The starting design is an 86-residue minibinder modelled against a putative zinc-finger domain-containing protein from the bacterial candidate phyla. Nothing here is measured: every structure and outcome is a computed prediction.

Target sequence: MIRLTCRQVIARLADYIDAALGGLMRARVSLHLLLCSECRAYLETYRRTIALVGEAGRVEMPGDARHRVTRELLERLRREG

Starting design: MTFDELLDRFRRHGFRVDEVFLEVDGRPRLFLVLRPRDPSPSRDLRIVLAFDFDGDRLTLVARNAFDSEGSPDEVVAEFIRAVFRQ

The binder's first helix and four strands lie against the target's helices, including the stretch from Y42 to V53. Its N-terminus and residues 56 and 58 form backbone hydrogen bonds with the target loop at V59 to M61. Replacements are always in the binder, and each trial is compared with the best design so far, called the parent sequence.

## Trial 1: positions 45 and 58

Q: L45 rests on target Y42 and T45, and L58 on target V59 and M61. What do L to N at position 45 and L to H at position 58 do?

A: The pair is predicted to be strongly deleterious and is dropped. The binder cannot be placed reliably, perhaps because both nonpolar contacts become polar.

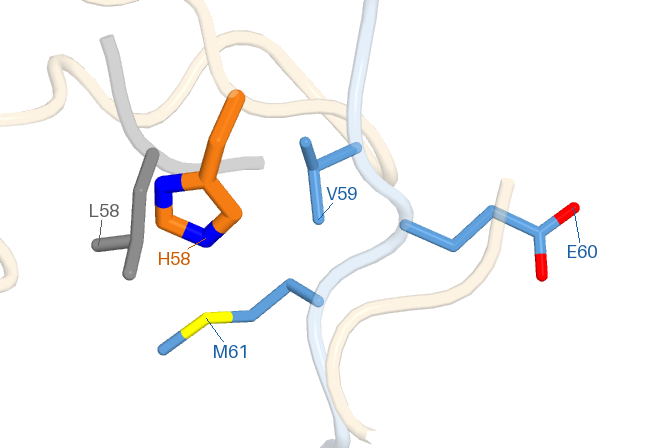
L to H at position 58 beside target V59, E60 and M61, with the old side chain gray, the new one orange and target residues blue. The close-ups each come from a single predicted structure, whose polar contacts are dashed; the text goes by what most predictions agree on, which may be fewer bonds.

## Trial 2: positions 58 and 63

Q: L58 meets the target loop, while R63 pairs with target D18 and touches I50. What follows from L to G at position 58 and R to H at position 63?

A: This is predicted to be beneficial and becomes the parent sequence. Glycine loses the side-chain packing but keeps the backbone hydrogen bond to target V59. H63 nestles against target A14, Y46 and I50 and hydrogen-bonds to Y46, which may outweigh the lost salt bridge.

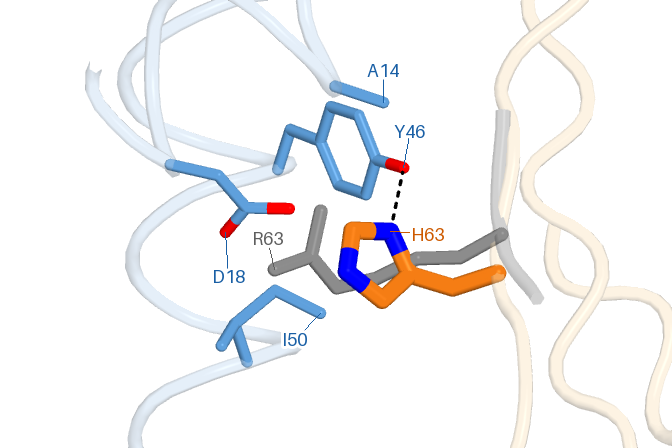
R to H at position 63, with target A14, D18, Y46 and I50.

## Trial 3: positions 19, 42, 58 and 65

Q: E19 pairs with target R68, S42 grazes target E38, G58 bonds to target V59, and A65 touches target Y46. How do E to Y at position 19, S to R at position 42, G to L at position 58 and A to M at position 65 fare?

A: Together they are predicted to be beneficial, and all carry forward. Y19 lies on target V69 and hydrogen-bonds to E72, L58 regains its packing, and M65 reaches target I10, Y42 and Y46. R42 still only grazes the target. Added nonpolar contact is a plausible shared cause.

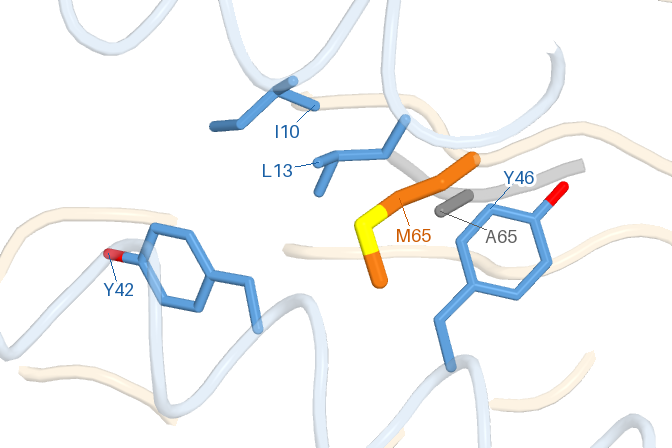
A to M at position 65, with target I10, L13, Y42 and Y46.

## Trial 4: positions 21, 38 and 64

Q: F21 touches target R66, T70 and L73, D38 has no lasting contact, and N64 makes a backbone hydrogen bond with target Y46. What about F to P at position 21, D to E at position 38 and N to R at position 64?

A: The set is predicted to be beneficial and joins the parent sequence. P21 sits against target V69, E72, L73 and R76, where its compact ring may fit more closely. Contacts at the other replaced positions are unchanged, but binder R42 now forms a salt bridge with target E38.

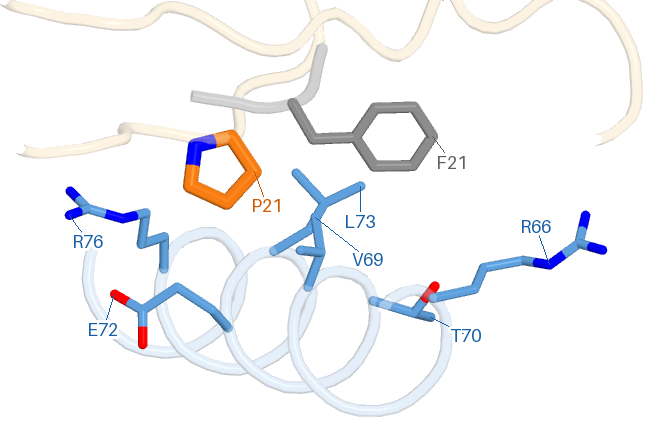
F to P at position 21, with target R66, V69, T70, E72, L73 and R76.

## Trial 5: positions 19, 21, 47 and 64

Q: Y19 and P21 lie on the target helix bearing V69, I47 touches target Y46 and T49, and R64 bonds to target Y46. What happens with Y to W at position 19, P to W at position 21, I to Y at position 47 and R to V at position 64?

A: The combination is predicted to be strongly deleterious and is discarded. No dependable arrangement emerges. The larger rings may crowd the interface.

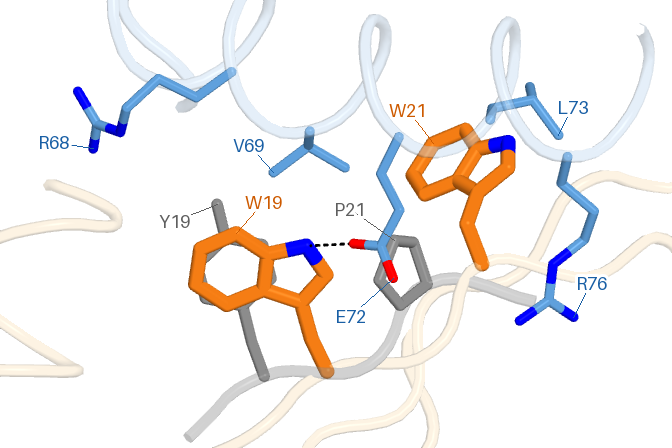
Y to W at position 19 and P to W at position 21, with target V69, E72, L73 and R76.

## Trial 6: positions 6 and 65

Q: L6 touches target V59, and M65 spans target I10, Y42 and Y46. What do L to A at position 6 and M to F at position 65 bring?

A: They are predicted to be strongly deleterious, so neither stays. A6 hardly reaches target V59, while F65 trades target Y42 for L13. Alanine may leave a gap, and the rigid ring may fit less well than flexible methionine.

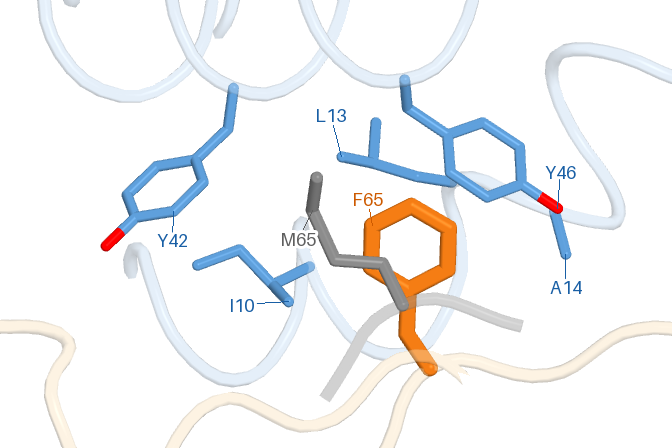
M to F at position 65, with target I10, L13, Y42 and Y46.

## Trial 7: positions 6 and 39

Q: L6 rests on target V59, and P39 has no regular partner. How do L to F at position 6 and P to A at position 39 compare?

A: The result is predicted to be neutral, leaving the parent sequence unchanged. F6 covers target V53, A56 and V59, but binder F10 loses V53, so the gain may be offset. A39 stays clear of the target.

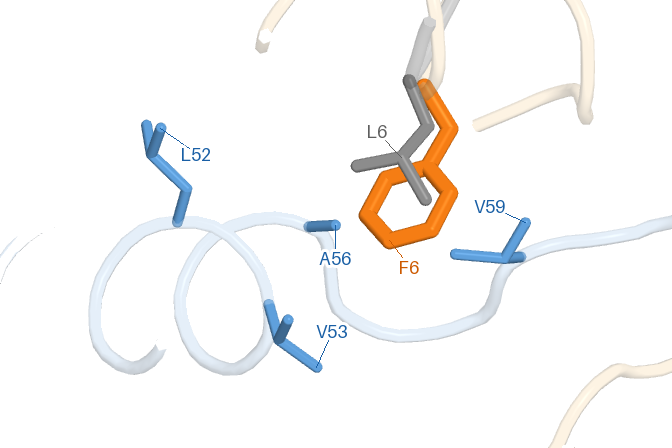
L to F at position 6, with target V53, A56 and V59.

## Trial 8: positions 42, 63 and 65

Q: R42 pairs with target E38, H63 hydrogen-bonds to target D18 and Y46, and M65 contacts target I10, Y42 and Y46. What comes of R to S at position 42, H to R at position 63 and M to A at position 65?

A: These reversions are predicted to be deleterious and are not kept. S42 hydrogen-bonds to target E38, R63 forms a salt bridge with target D18 but loses A14, and A65 touches only target Y46. Thinner packing around that tyrosine may contribute.

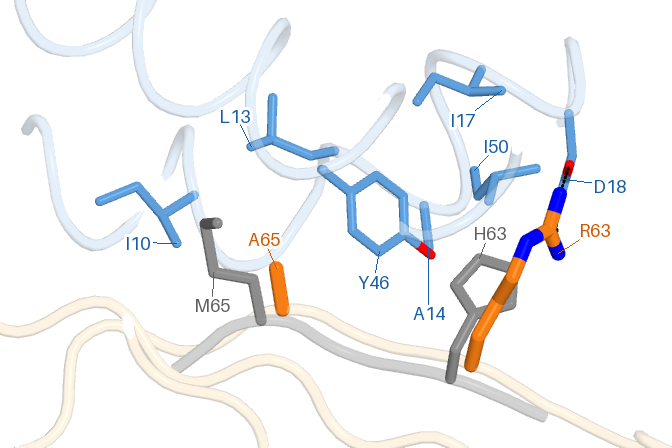
H to R at position 63 and M to A at position 65, with target I10, A14, D18, Y46 and I50.

## Trial 9: positions 6 and 51

Q: L6 contacts target V59, and F51 contacts target V53. What is the effect of L to F at position 6 with F to Y at position 51?

A: This pairing is predicted to be beneficial and gives a new parent sequence. F6 again covers target V53, A56 and V59, while Y51 only brushes V53. Since F6 also appears in the neutral trial 7, its companion seems to matter, though the contacts do not show why.

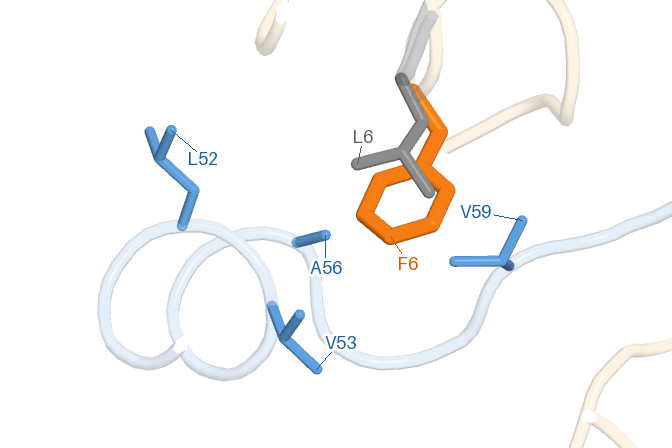
L to F at position 6, with target L52, V53, A56 and V59.

## Trial 10: positions 20 and 58

Q: V20 skims target R76, while L58 bonds to the backbone of target V59 and rests on V59 and M61. What do V to A at position 20 and L to H at position 58 do?

A: Together they are predicted to be strongly deleterious and are dropped. A20 remains peripheral. H58 touches target R58 and V59, losing M61 and the backbone bond. Glycine keeps that bond in trial 2, so disturbed backbone pairing may matter more than lost packing.

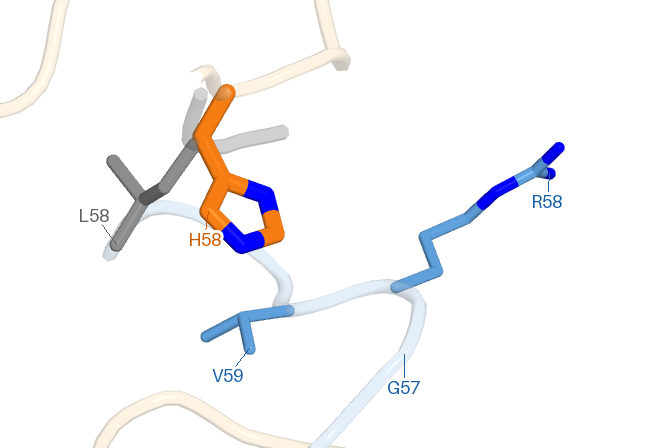
L to H at position 58, with target G57, R58 and V59 and the old binder overlaid on the new pose.

## Trial 11: positions 15 and 41

Q: F15 touches target T45, and P41 makes no consistent contact. What follows from F to Y at position 15 and P to R at position 41?

A: The change is predicted to be neutral and is not adopted. Y15 hydrogen-bonds to target T49 and touches L52, while R41 finds no partner. Binder L34 and L49 lose target T49, suggesting an even exchange.

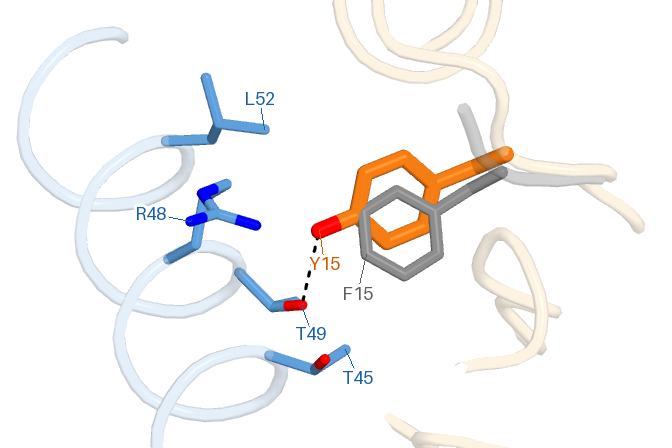
F to Y at position 15, with target T45, T49 and L52.

## Trial 12: positions 22, 47 and 53

Q: L22 grazes target L73 and R76, I47 lies on target T45, Y46 and T49, and F53 on target M61 and V69. How do L to F at position 22, I to Q at position 47 and F to D at position 53 fare?

A: They are predicted to be strongly deleterious, and the parent sequence stands. F22 stays marginal, Q47 retains only target T49, with a hydrogen bond, and D53 pairs with target R66. These polar contacts probably fail to repay the lost hydrophobic packing.

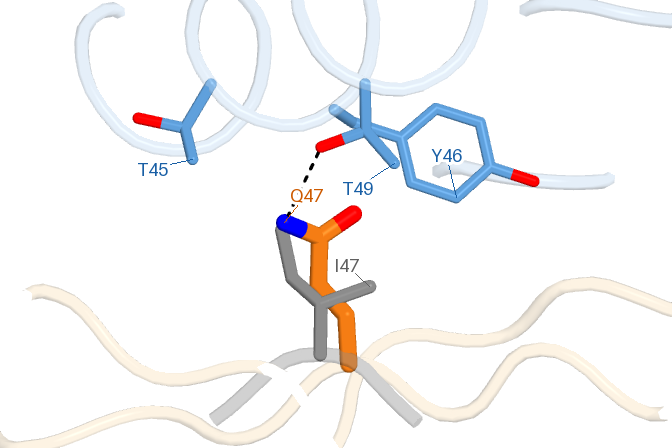
I to Q at position 47, with target T45, Y46 and T49.

## Trial 13: positions 2, 34 and 43

Q: T2 touches target P62, L34 touches target T49, and R43 lies on target Y42 near R7. What about T to Y at position 2, L to Y at position 34 and R to K at position 43?

A: The set is predicted to be deleterious and is left behind. Both tyrosines keep the old partners, but K43 disengages and binder G55 loses its hydrogen bond with target R66. Either loss may contribute.

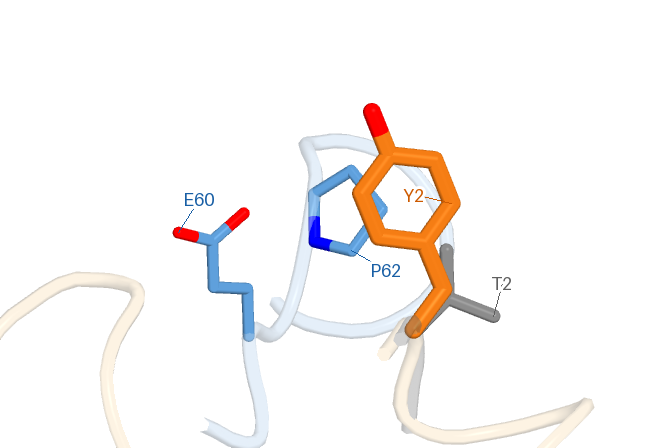
T to Y at position 2, with target E60 and P62.

## Trial 14: positions 15 and 60

Q: F15 rests on target T45, and L60 brushes target V53. What happens with F to Y at position 15 and L to F at position 60?

A: The outcome is predicted to be neutral, and neither carries forward. Y15 again bonds to target T49 as binder L34 and L49 lose that contact. F60 has no stable partner, probably a small sacrifice.

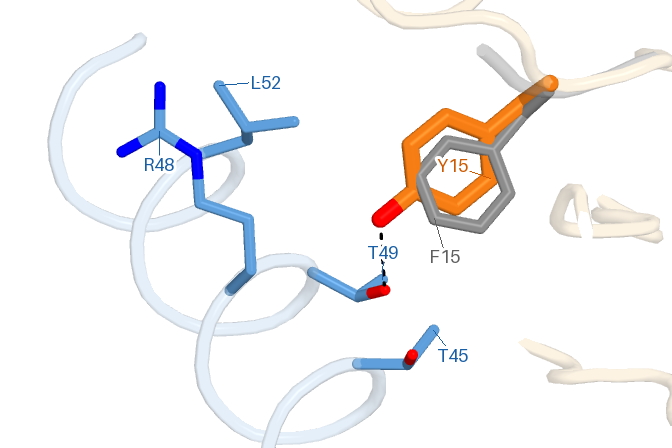
F to Y at position 15, with target T45, R48, T49 and L52.

## Trial 15: positions 23 and 47

Q: E23 skims target L73 and L77, and I47 covers target T45, Y46 and T49. What do E to W at position 23 and I to R at position 47 bring?

A: The pair is predicted to be deleterious and is discarded. W23 settles on both leucines, and R47 hydrogen-bonds to both threonines. However, binder F15, L34 and L49 lose their contacts with those threonines, so the long, charged arginine may disrupt the surrounding packing.

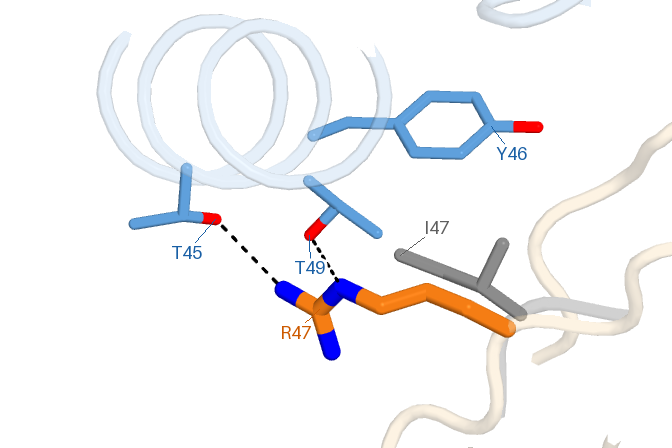
I to R at position 47, with target T45, Y46 and T49.

## Trial 16: positions 15, 57 and 58

Q: F15 touches target T45, R57 touches target R58, and L58 meets target V59 and M61. What comes of F to Y at position 15, R to K at position 57 and L to Q at position 58?

A: This is predicted to be strongly deleterious, and none is kept. The binder shifts and K57 loses contact. Q58 hydrogen-bonds to the backbone of target G57 and V59, losing M61 and the original backbone pairing. Y15 behaves as in its neutral trials, so suspicion falls on the other replacements.

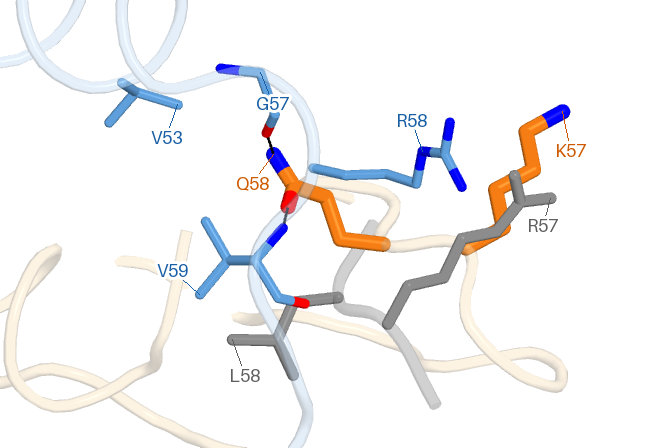
R to K at position 57 and L to Q at position 58, with target G57, R58 and V59 and the old binder overlaid on the new pose.

## Trial 17: positions 4 and 22

Q: D4 pairs with target R68 near the like-charged D64, and L22 grazes target L73 and R76. How do D to Q at position 4 and L to G at position 22 compare?

A: They are predicted to be deleterious and are dropped. Q4 loses the salt bridge, and G22 only skims target L73. The missing charge pair or a glycine-loosened strand could be responsible.

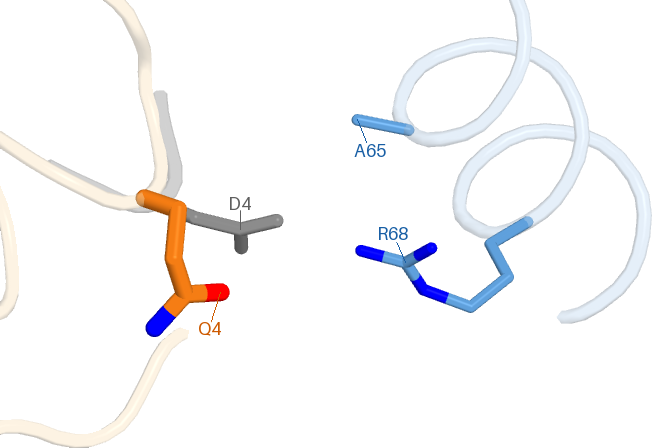
D to Q at position 4, with target A65 and R68.

## Trial 18: positions 58 and 66

Q: L58 lies on target V59 and M61, and F66 brushes target I10. What do L to E at position 58 and F to D at position 66 do?

A: The combination is predicted to be strongly deleterious and is not retained. D66 has no lasting contact. E58 keeps target M61 and pairs with R66, but binder residues 56 and 58 lose their backbone bonds to the target loop, a likely cost.

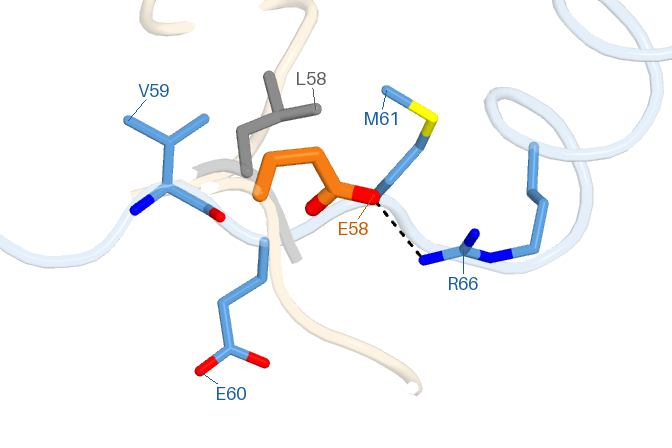
L to E at position 58, with target V59, E60, M61 and R66.

## The final design

The best design comes from trial 9. It is predicted to be far better than the start, with a confidently modelled interface. Its new residues are F6, Y19, P21, E38, R42, Y51, H63, R64 and M65.

Final sequence: MTFDEFLDRFRRHGFRVDYVPLEVDGRPRLFLVLRPREPSPRRDLRIVLAYDFDGDRLTLVAHRMFDSEGSPDEVVAEFIRAVFRQ

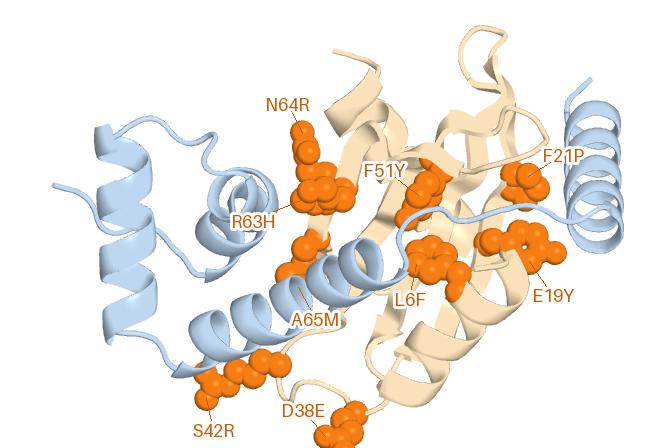
The whole final complex, with the target pale blue, the binder pale orange and side chains that differ from the start as orange spheres.

## What this target wants

Every trial combines replacements, so individual preferences are inferences. The predictions favor backbone pairing with the target loop at V59 to M61, backed by nonpolar binder residues F3, F6, F53 and L58. Along the target helix from Y42 to V53, they favor hydrophobic L45 and I47, with flexible M65 and hydrogen-bonding H63 around target Y46. Binder Y19 and compact P21 suit the helix bearing target V69, while binder D4 and R42 supply opposite charges to target R68 and E38.

The predictions argue against polar or charged side chains at binder positions 47, 53 and 58, even when these make new hydrogen bonds or salt bridges. They also caution against combining tryptophans at 19 and 21, or alanine at 6 with phenylalanine at 65.